User: What is the target?

Advisor: It is a peptidase A2 domain-containing protein, or possibly one domain of it. The site consists mostly of loops and strands.

User: The target sequence is: MEIEFDFREEQSRIFGQILRPVAEVTFINNEKEVLEYPYVDSGADISLIPKSVGNFLGFEIGKADEITEIKGIGERGVPIIIKKAKIRIGEKLFETRIAWALIEEVPLLLGRTDVFNLFDICFEKNKKTIFSE

The starting minibinder, 90 residues long, is: GEREKAQKEFNAFAKEMLKENIKTAKLLSDKNRKKFAKISANYLLQLAKEYERETGGLFKYEDFDFDDFNLNSEFMKDFVKEFRRFKKQQ

This is the structural model for those sequences.
Amino acid sequence: MEIEFDFREEQSRIFGQILRPVAEVTFINNEKEVLEYPYVDSGADISLIPKSVGNFLGFEIGKADEITEIKGIGERGVPIIIKKAKIRIGEKLFETRIAWALIEEVPLLLGRTDVFNLFDICFEKNKKTIFSE
Amino acid sequence: GEREKAQKEFNAFAKEMLKENIKTAKLLSDKNRKKFAKISANYLLQLAKEYERETGGLFKYEDFDFDDFNLNSEFMKDFVKEFRRFKKQQ
Repeated sequence: MEIEFDFREEQSRIFGQILRPVAEVTFINNEKEVLEYPYVDSGADISLIPKSVGNFLGFEIGKADEITEIKGIGERGVPIIIKKAKIRIGEKLFETRIAWALIEEVPLLLGRTDVFNLFDICFEKNKKTIFSE
Repeated sequence: GEREKAQKEFNAFAKEMLKENIKTAKLLSDKNRKKFAKISANYLLQLAKEYERETGGLFKYEDFDFDDFNLNSEFMKDFVKEFRRFKKQQ
């Protein structure tokens, strides 16, 4: 199976128009599904979804859940809870651990954990992300 | 002027973020509320420092505080304490 996703054009504050790699990813928890376009981020340890996306998926904060911090570049940490869900990329459906952010102001990321072992992922120049098995 | 505009923009952003954080915090145990407040305080402080850099110093993160926000909750008590502590540590 091979699937291609065009890069998405975005505005960078410093560099003007820039193309970023995204993928079509369906996030699934029980009967709830949402289609999103996370950045394909090989530097992210785990996939990250903002507060509202997890709310829509029916994620709840349980008494056993522990809030932890994940950091990107610099010292700005994001409060998260790790949840298990299923995701679908193309025709492939699989379980994935996801960092559910408890704030909204975070990027939507497709990260390494439970994902990058399943695909060869290629950036075809500045144009396409290609997922293959 | 330009300084006042930069201050108003950051204050508006911060106030909206904190309103949402207060809602989320009502769902948390005391232990998780304190963790959430601590992590969120550092998050906002680092955003303030980034905004200072982006505005070329028109905004000053050291002058930023919550006096005009009129937000009252157990989350805000924990958050303000942690934010001021982090700010001192800079």

How do they meet?

Advisor: Mainly through the binder's second helix, which covers the target's hydrophobic Ile67, Pro79 and Leu102 and forms salt bridges with its Glu66, Arg76 and Arg13. All structures here, and all gains or losses in binding, are computed rather than measured.

User: What if the binder takes Lys35 to Thr, Phe36 to Ile and Ser40 to Gln?

Advisor: This mutant is a poorer predicted binder. Thr35 trades the salt bridge to target Glu66 for contact with Ile67, which Ile36 fails to reach, and Gln40 only grazes the target. Contacts with target Glu105 and the Arg13 salt bridge also disappear.

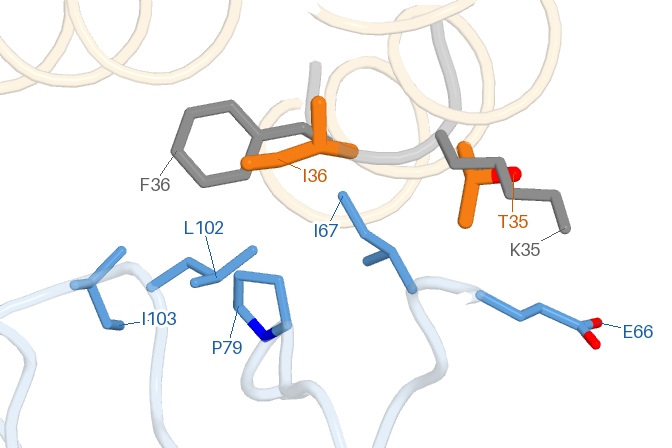
Phe36 to Ile and Lys35 to Thr near target Glu66, Ile67 and Pro79, with old side chains gray, new ones orange and target residues blue. Each close-up shows one of several predicted models, with close polar atoms joined by dashes; the text goes by what most predictions agree on, which may be fewer bonds.

User: And Lys35 to Ile alone?

Advisor: Predicted binding is essentially unchanged, so the start remains the running best. Hydrophobic contact with target Ile67 replaces the Glu66 salt bridge, suggesting that this charge pair is dispensable.

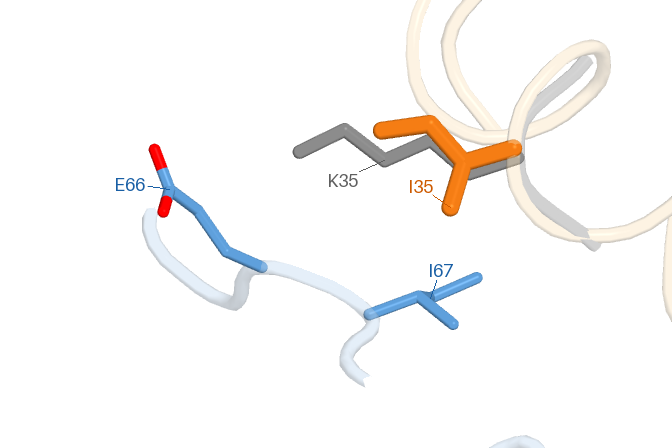
Lys35 to Ile beside target Glu66 and Ile67.

User: What about Phe36 to Ser?

Advisor: It is expected to hurt badly, and no reliable complex emerges. The ring covers target Ile67, Pro79 and Leu102, a greasy patch that small, polar serine probably cannot fill.

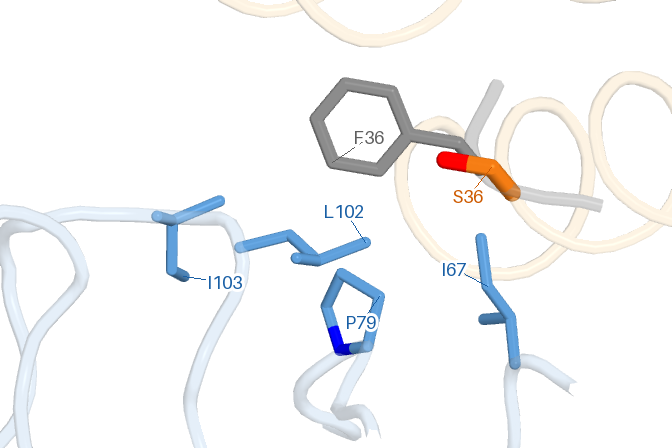
Phe36 to Ser near target Ile67, Pro79 and Leu102.

User: Ile39 to Glu?

Advisor: The mutant is a far poorer predicted binder, with no dependable placement. Ile39 lies against target Glu69, Val78 and Pro79, so glutamate would likely put a charge against nonpolar groups and beside another acid.

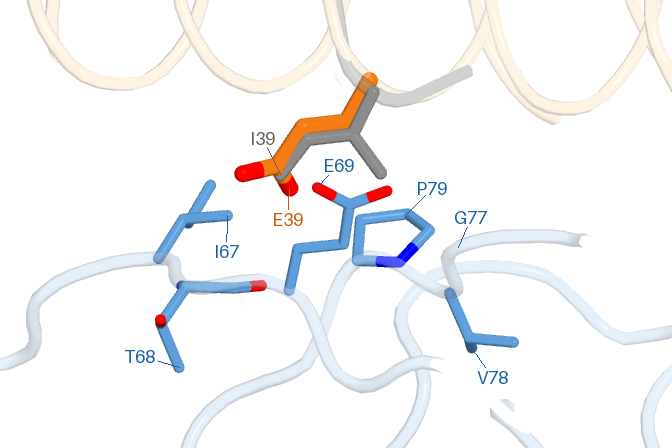
Ile39 to Glu near target Glu69, Val78 and Pro79.

User: How do Met17 to Asn, Asn42 to Lys and Glu50 to Asp fare?

Advisor: Together they are expected to hurt. Lys42 swaps a hydrogen bond to the target's Glu75 backbone for a salt bridge with Glu69. Asp50 still pairs with target Arg76 and residue 17 stays marginal, but binder Glu54 loses its bridge to Arg13.

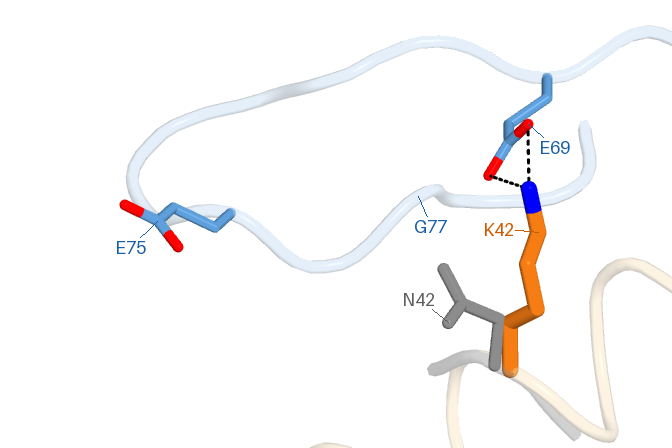
Asn42 to Lys near target Glu69 and Glu75.

User: Met17 to Val, Ile39 to Thr and Glu54 to Asp?

Advisor: That makes a much poorer predicted binder. All three keep their partners and only binder Gln46 leaves target Glu75, so contacts explain little. Threonine's hydroxyl may suit the target's Val78 and Pro79 poorly.

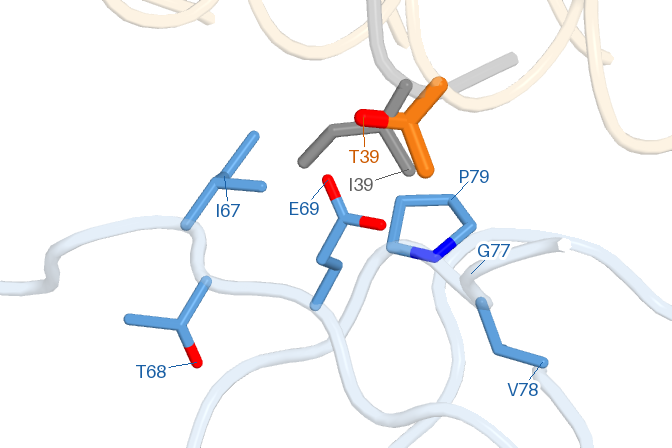
Ile39 to Thr beside target Glu69, Val78 and Pro79.

User: Asn21 to Tyr, Lys35 to His and Glu54 to Trp?

Advisor: These are expected to hurt considerably. Tyr21 settles against target Ile103, but His35 and Trp54 give up the salt bridges to Glu66 and Arg13. Binder Phe13 also leaves target Glu105, and Asn42 loses its hydrogen bond.

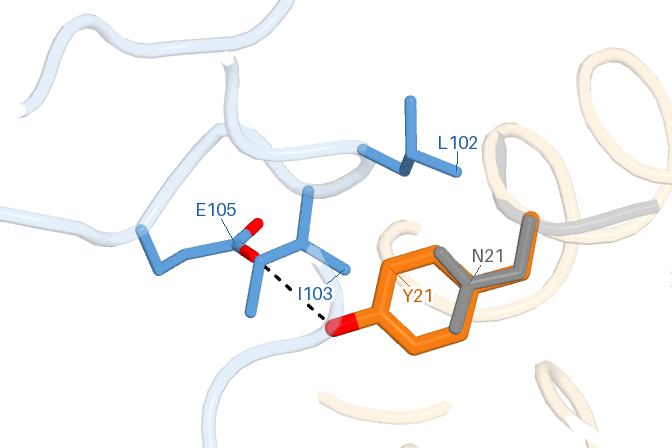
Asn21 to Tyr near target Leu102, Ile103 and Glu105.

User: What does Ile39 to Met do?

Advisor: It gives a poorer predicted binder. Methionine reaches target Ile67 and Thr68 but abandons Val78, while binder Asn32 loses its hydrogen bond to Ile67. Isoleucine's branched shape seems to matter alongside its hydrophobicity.

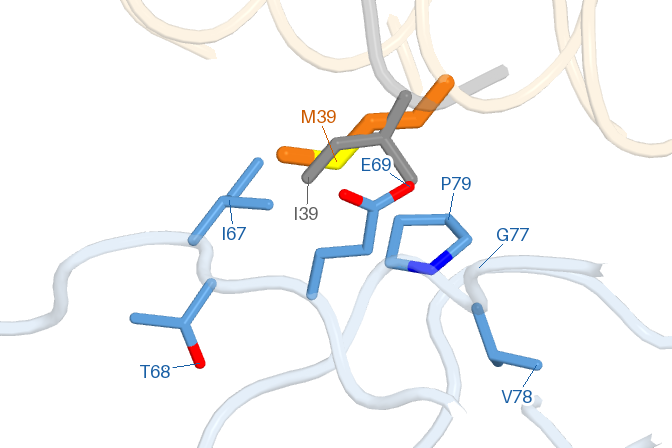
Ile39 to Met among target Ile67, Thr68, Val78 and Pro79.

User: Asn42 to Trp?

Advisor: The mutation is expected to hurt. Tryptophan keeps the hydrogen bond to target Glu75 and adds packing there, but binder Ile39 loses Val78. The bulky ring may disturb the neighboring fit.

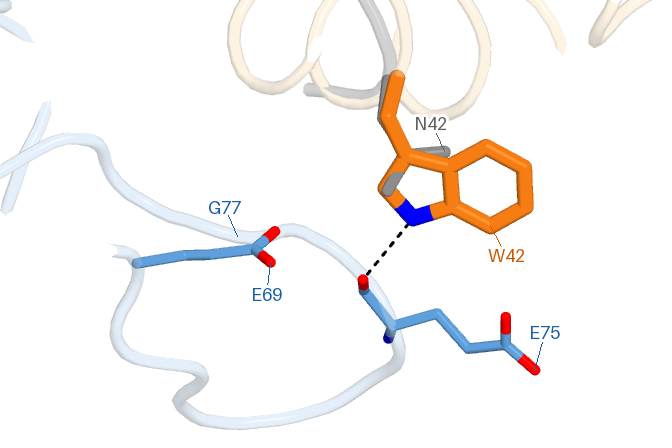
Asn42 to Trp beside target Glu69 and Glu75.

User: Phe36 to Met, Gln46 to Asn and Glu54 to Arg?

Advisor: A poorer predicted binder results. Met36 retains only target Leu102, the shorter Asn46 misses Glu75, and Arg54 puts a positive charge beside Arg13. Any of these could contribute.

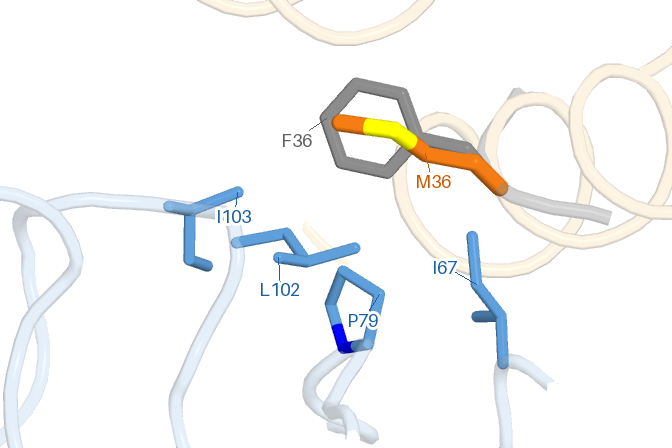
Phe36 to Met near target Ile67, Pro79 and Leu102.

User: Leu28 to Asn, Ile39 to Arg and Leu47 to Val?

Advisor: The set is expected to hurt severely, leaving no credible bound arrangement. Leu28 normally covers target Ile61 and Ile67, Ile39 meets Val78 and Pro79, and Leu47 flanks Arg76. Making the first two polar plausibly removes important hydrophobic packing.

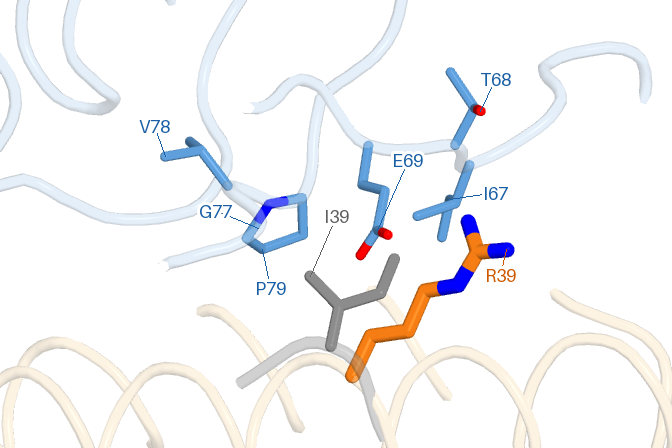
Ile39 to Arg near target Glu69, Val78 and Pro79.

User: Phe36 to Leu?

Advisor: This is expected to help, and it becomes the running best. Leucine releases target Ile67 but keeps Pro79 and Leu102. Binder Thr24, Leu27 and Asn32 gain contacts with target Ile61, Lys63 and Glu66, respectively, while the Glu105 hydrogen bond and Arg13 salt bridge go. Perhaps the smaller hydrophobe lets the binder reseat.

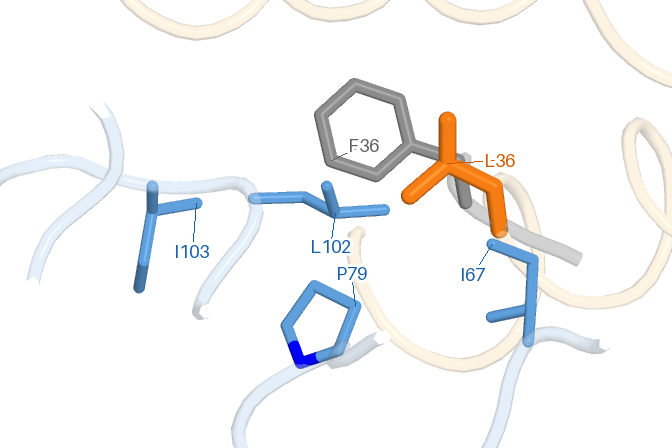
Phe36 to Leu beside target Pro79 and Leu102.

User: From there, Leu27 to Gln, Lys31 to Tyr and Leu47 to Trp?

Advisor: The mutant is a poorer predicted binder. Tyr31 gains a hydrogen bond to target Glu66 and Trp47 reaches Glu105. However, Gln27 loses the backbone bond to Lys63 and most contact with Ile61, and binder Thr24 loses a hydrogen bond to target Lys51.

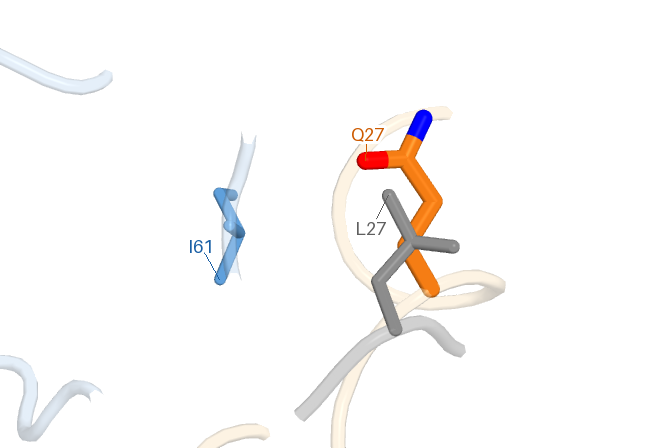
Leu27 to Gln beside target Ile61.

User: Met17 to Phe, Ser29 to Thr and Asn32 to Gln?

Advisor: These yield a better predicted binder, and all three carry forward. Phe17 rests on target Ile103 and Thr29 on Lys63, both previously just skimmed. The longer Gln32 hydrogen-bonds to the target backbone at Gly62 and Asp65, instead of Asp65 and Ile67. Binder Tyr43 regains its Glu105 bond, though Thr24 and Leu27 leave Ile61. No single mutation can be credited.

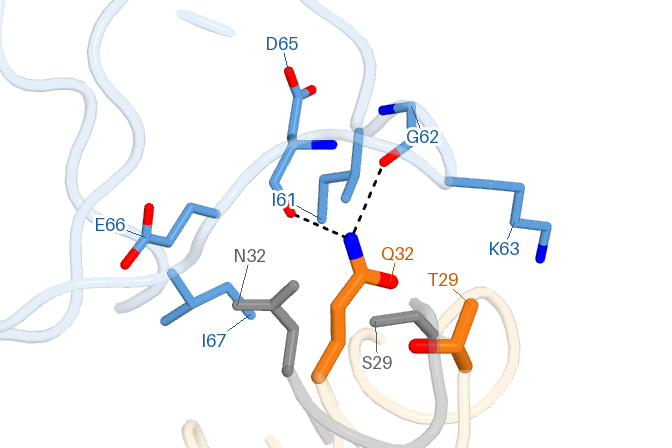
Asn32 to Gln and Ser29 to Thr along target Gly62, Lys63 and Asp65.

User: Gln32 to His, Tyr43 to Val and Gln46 to Tyr?

Advisor: They are expected to hurt greatly, and the binder's position becomes uncertain. Histidine may not reproduce Gln32's backbone bonds, valine is probably too small to span target Arg76, Val78 and Ile103, and Tyr46 could crowd Glu75 and Arg76.

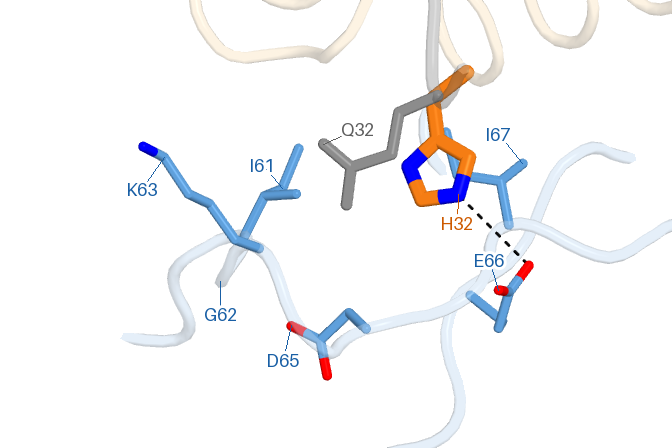
Gln32 to His near target Gly62, Asp65 and Ile67.

User: Gly1 to Ser?

Advisor: It is expected to be neutral and is not kept. Neither residue makes lasting contact with the target.

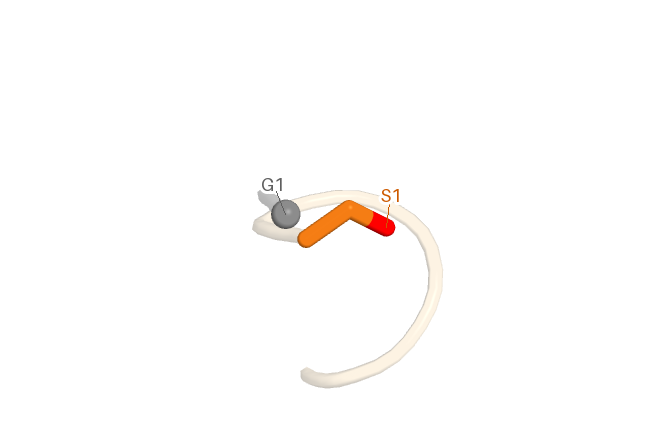
Gly1 to Ser, with no target residue close enough to show.

User: Leu27 to Phe, Leu28 to Met and Glu54 to Ser?

Advisor: Predicted binding is about level, so the running best stands. Met28 preserves hydrophobic contact with target Ile61 and Ile67, and Phe27 makes a backbone hydrogen bond to Lys63. Ser54 gives up little, since Glu54 only brushes target Arg13 in this background.

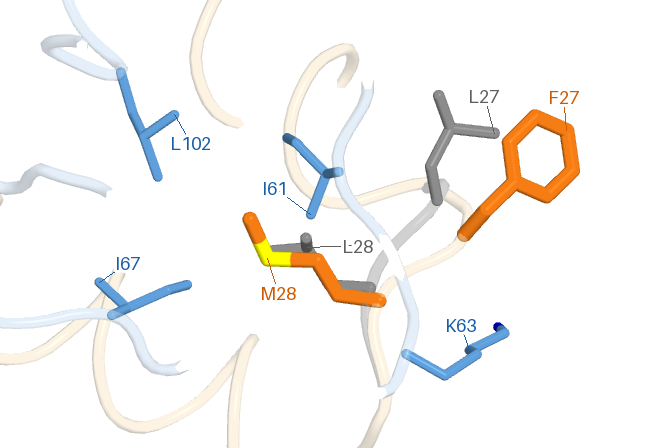
Leu28 to Met and Leu27 to Phe near target Ile61, Lys63 and Ile67.

User: Gln7 to Phe, Leu36 to Phe and Tyr43 to Phe?

Advisor: The combination is expected to help and becomes the running best. Phe36 adds target Ile103 to Pro79 and Leu102. Phe43 lacks the hydroxyl, and lies against target Glu105 instead of hydrogen-bonding to it. Binder Phe17 also reaches Glu105 and Lys35 bonds to the Ile67 backbone, while Phe7 makes no stable contact. Since leucine alone improves the starting prediction, the preference at 36 may depend on context, or the other mutations may supply the gain.

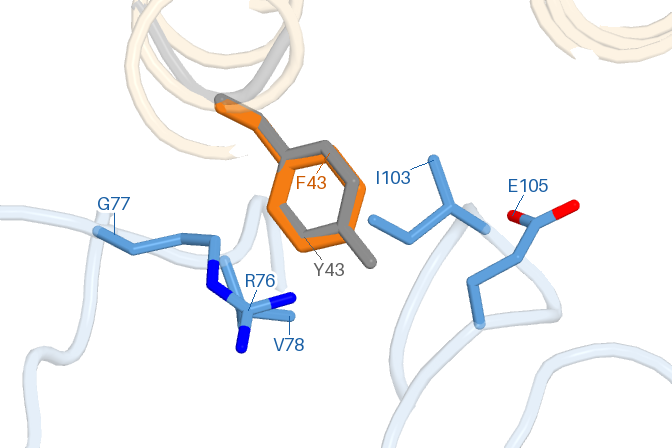
Tyr43 to Phe among target Arg76, Val78, Ile103 and Glu105.

User: Phe13 to Met, Phe17 to Met and Gln32 to Glu?

Advisor: This is a far poorer predicted binder. Met13 leaves target Glu105 and Met17 leaves Ile103. Glu32 loses both backbone hydrogen bonds, probably because a carboxylate cannot donate them as an amide does.

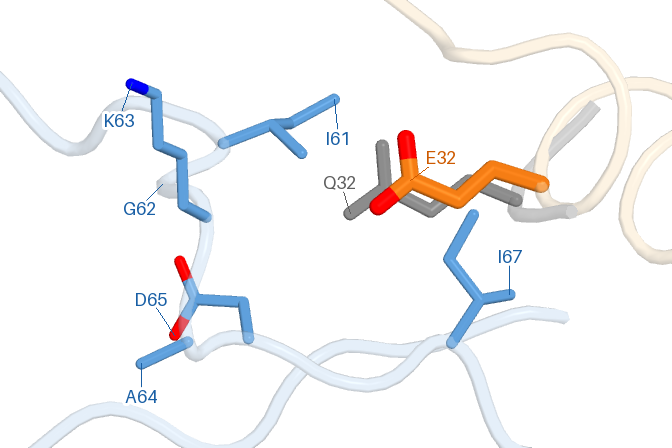
Gln32 to Glu near target Gly62, Asp65 and Ile67.

User: Which design is best overall?

Advisor: It carries Gln7 to Phe, Met17 to Phe, Ser29 to Thr, Asn32 to Gln and Tyr43 to Phe, with Phe36 restored. It is a far better predicted binder than the start, with a confidently modelled interface.

Its sequence is: GEREKAFKEFNAFAKEFLKENIKTAKLLTDKQRKKFAKISANFLLQLAKEYERETGGLFKYEDFDFDDFNLNSEFMKDFVKEFRRFKKQQ

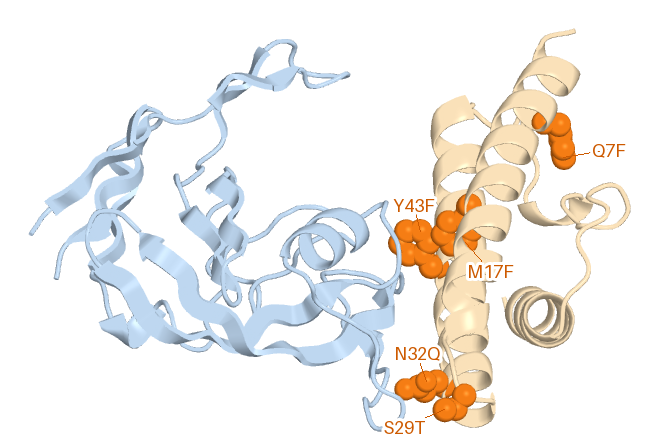
The final complex, with the target pale blue, the binder pale orange and side chains that differ from the start as orange spheres.

User: So what does this target want?

Advisor: The predictions favor a hydrophobic center: Phe or Leu at binder position 36 over target Pro79 and Leu102, and Ile at 39 against Val78 and Pro79. With evidence only from combined mutations, they also favor Leu or Met at 28, aromatics at 13, 17 and 43 around target Ile103 and Glu105, and an amide at 32 for the loop backbone. At the rim, binder Asn42 bonds to target Glu75 and Glu50 pairs with Arg76, whereas position 35 tolerates losing its charge.

They argue against small polar residues at 36, charge or methionine at 39, and tryptophan's bulk at 42. Less certainly, they disfavor an acid at 32 and a positive charge facing target Arg13.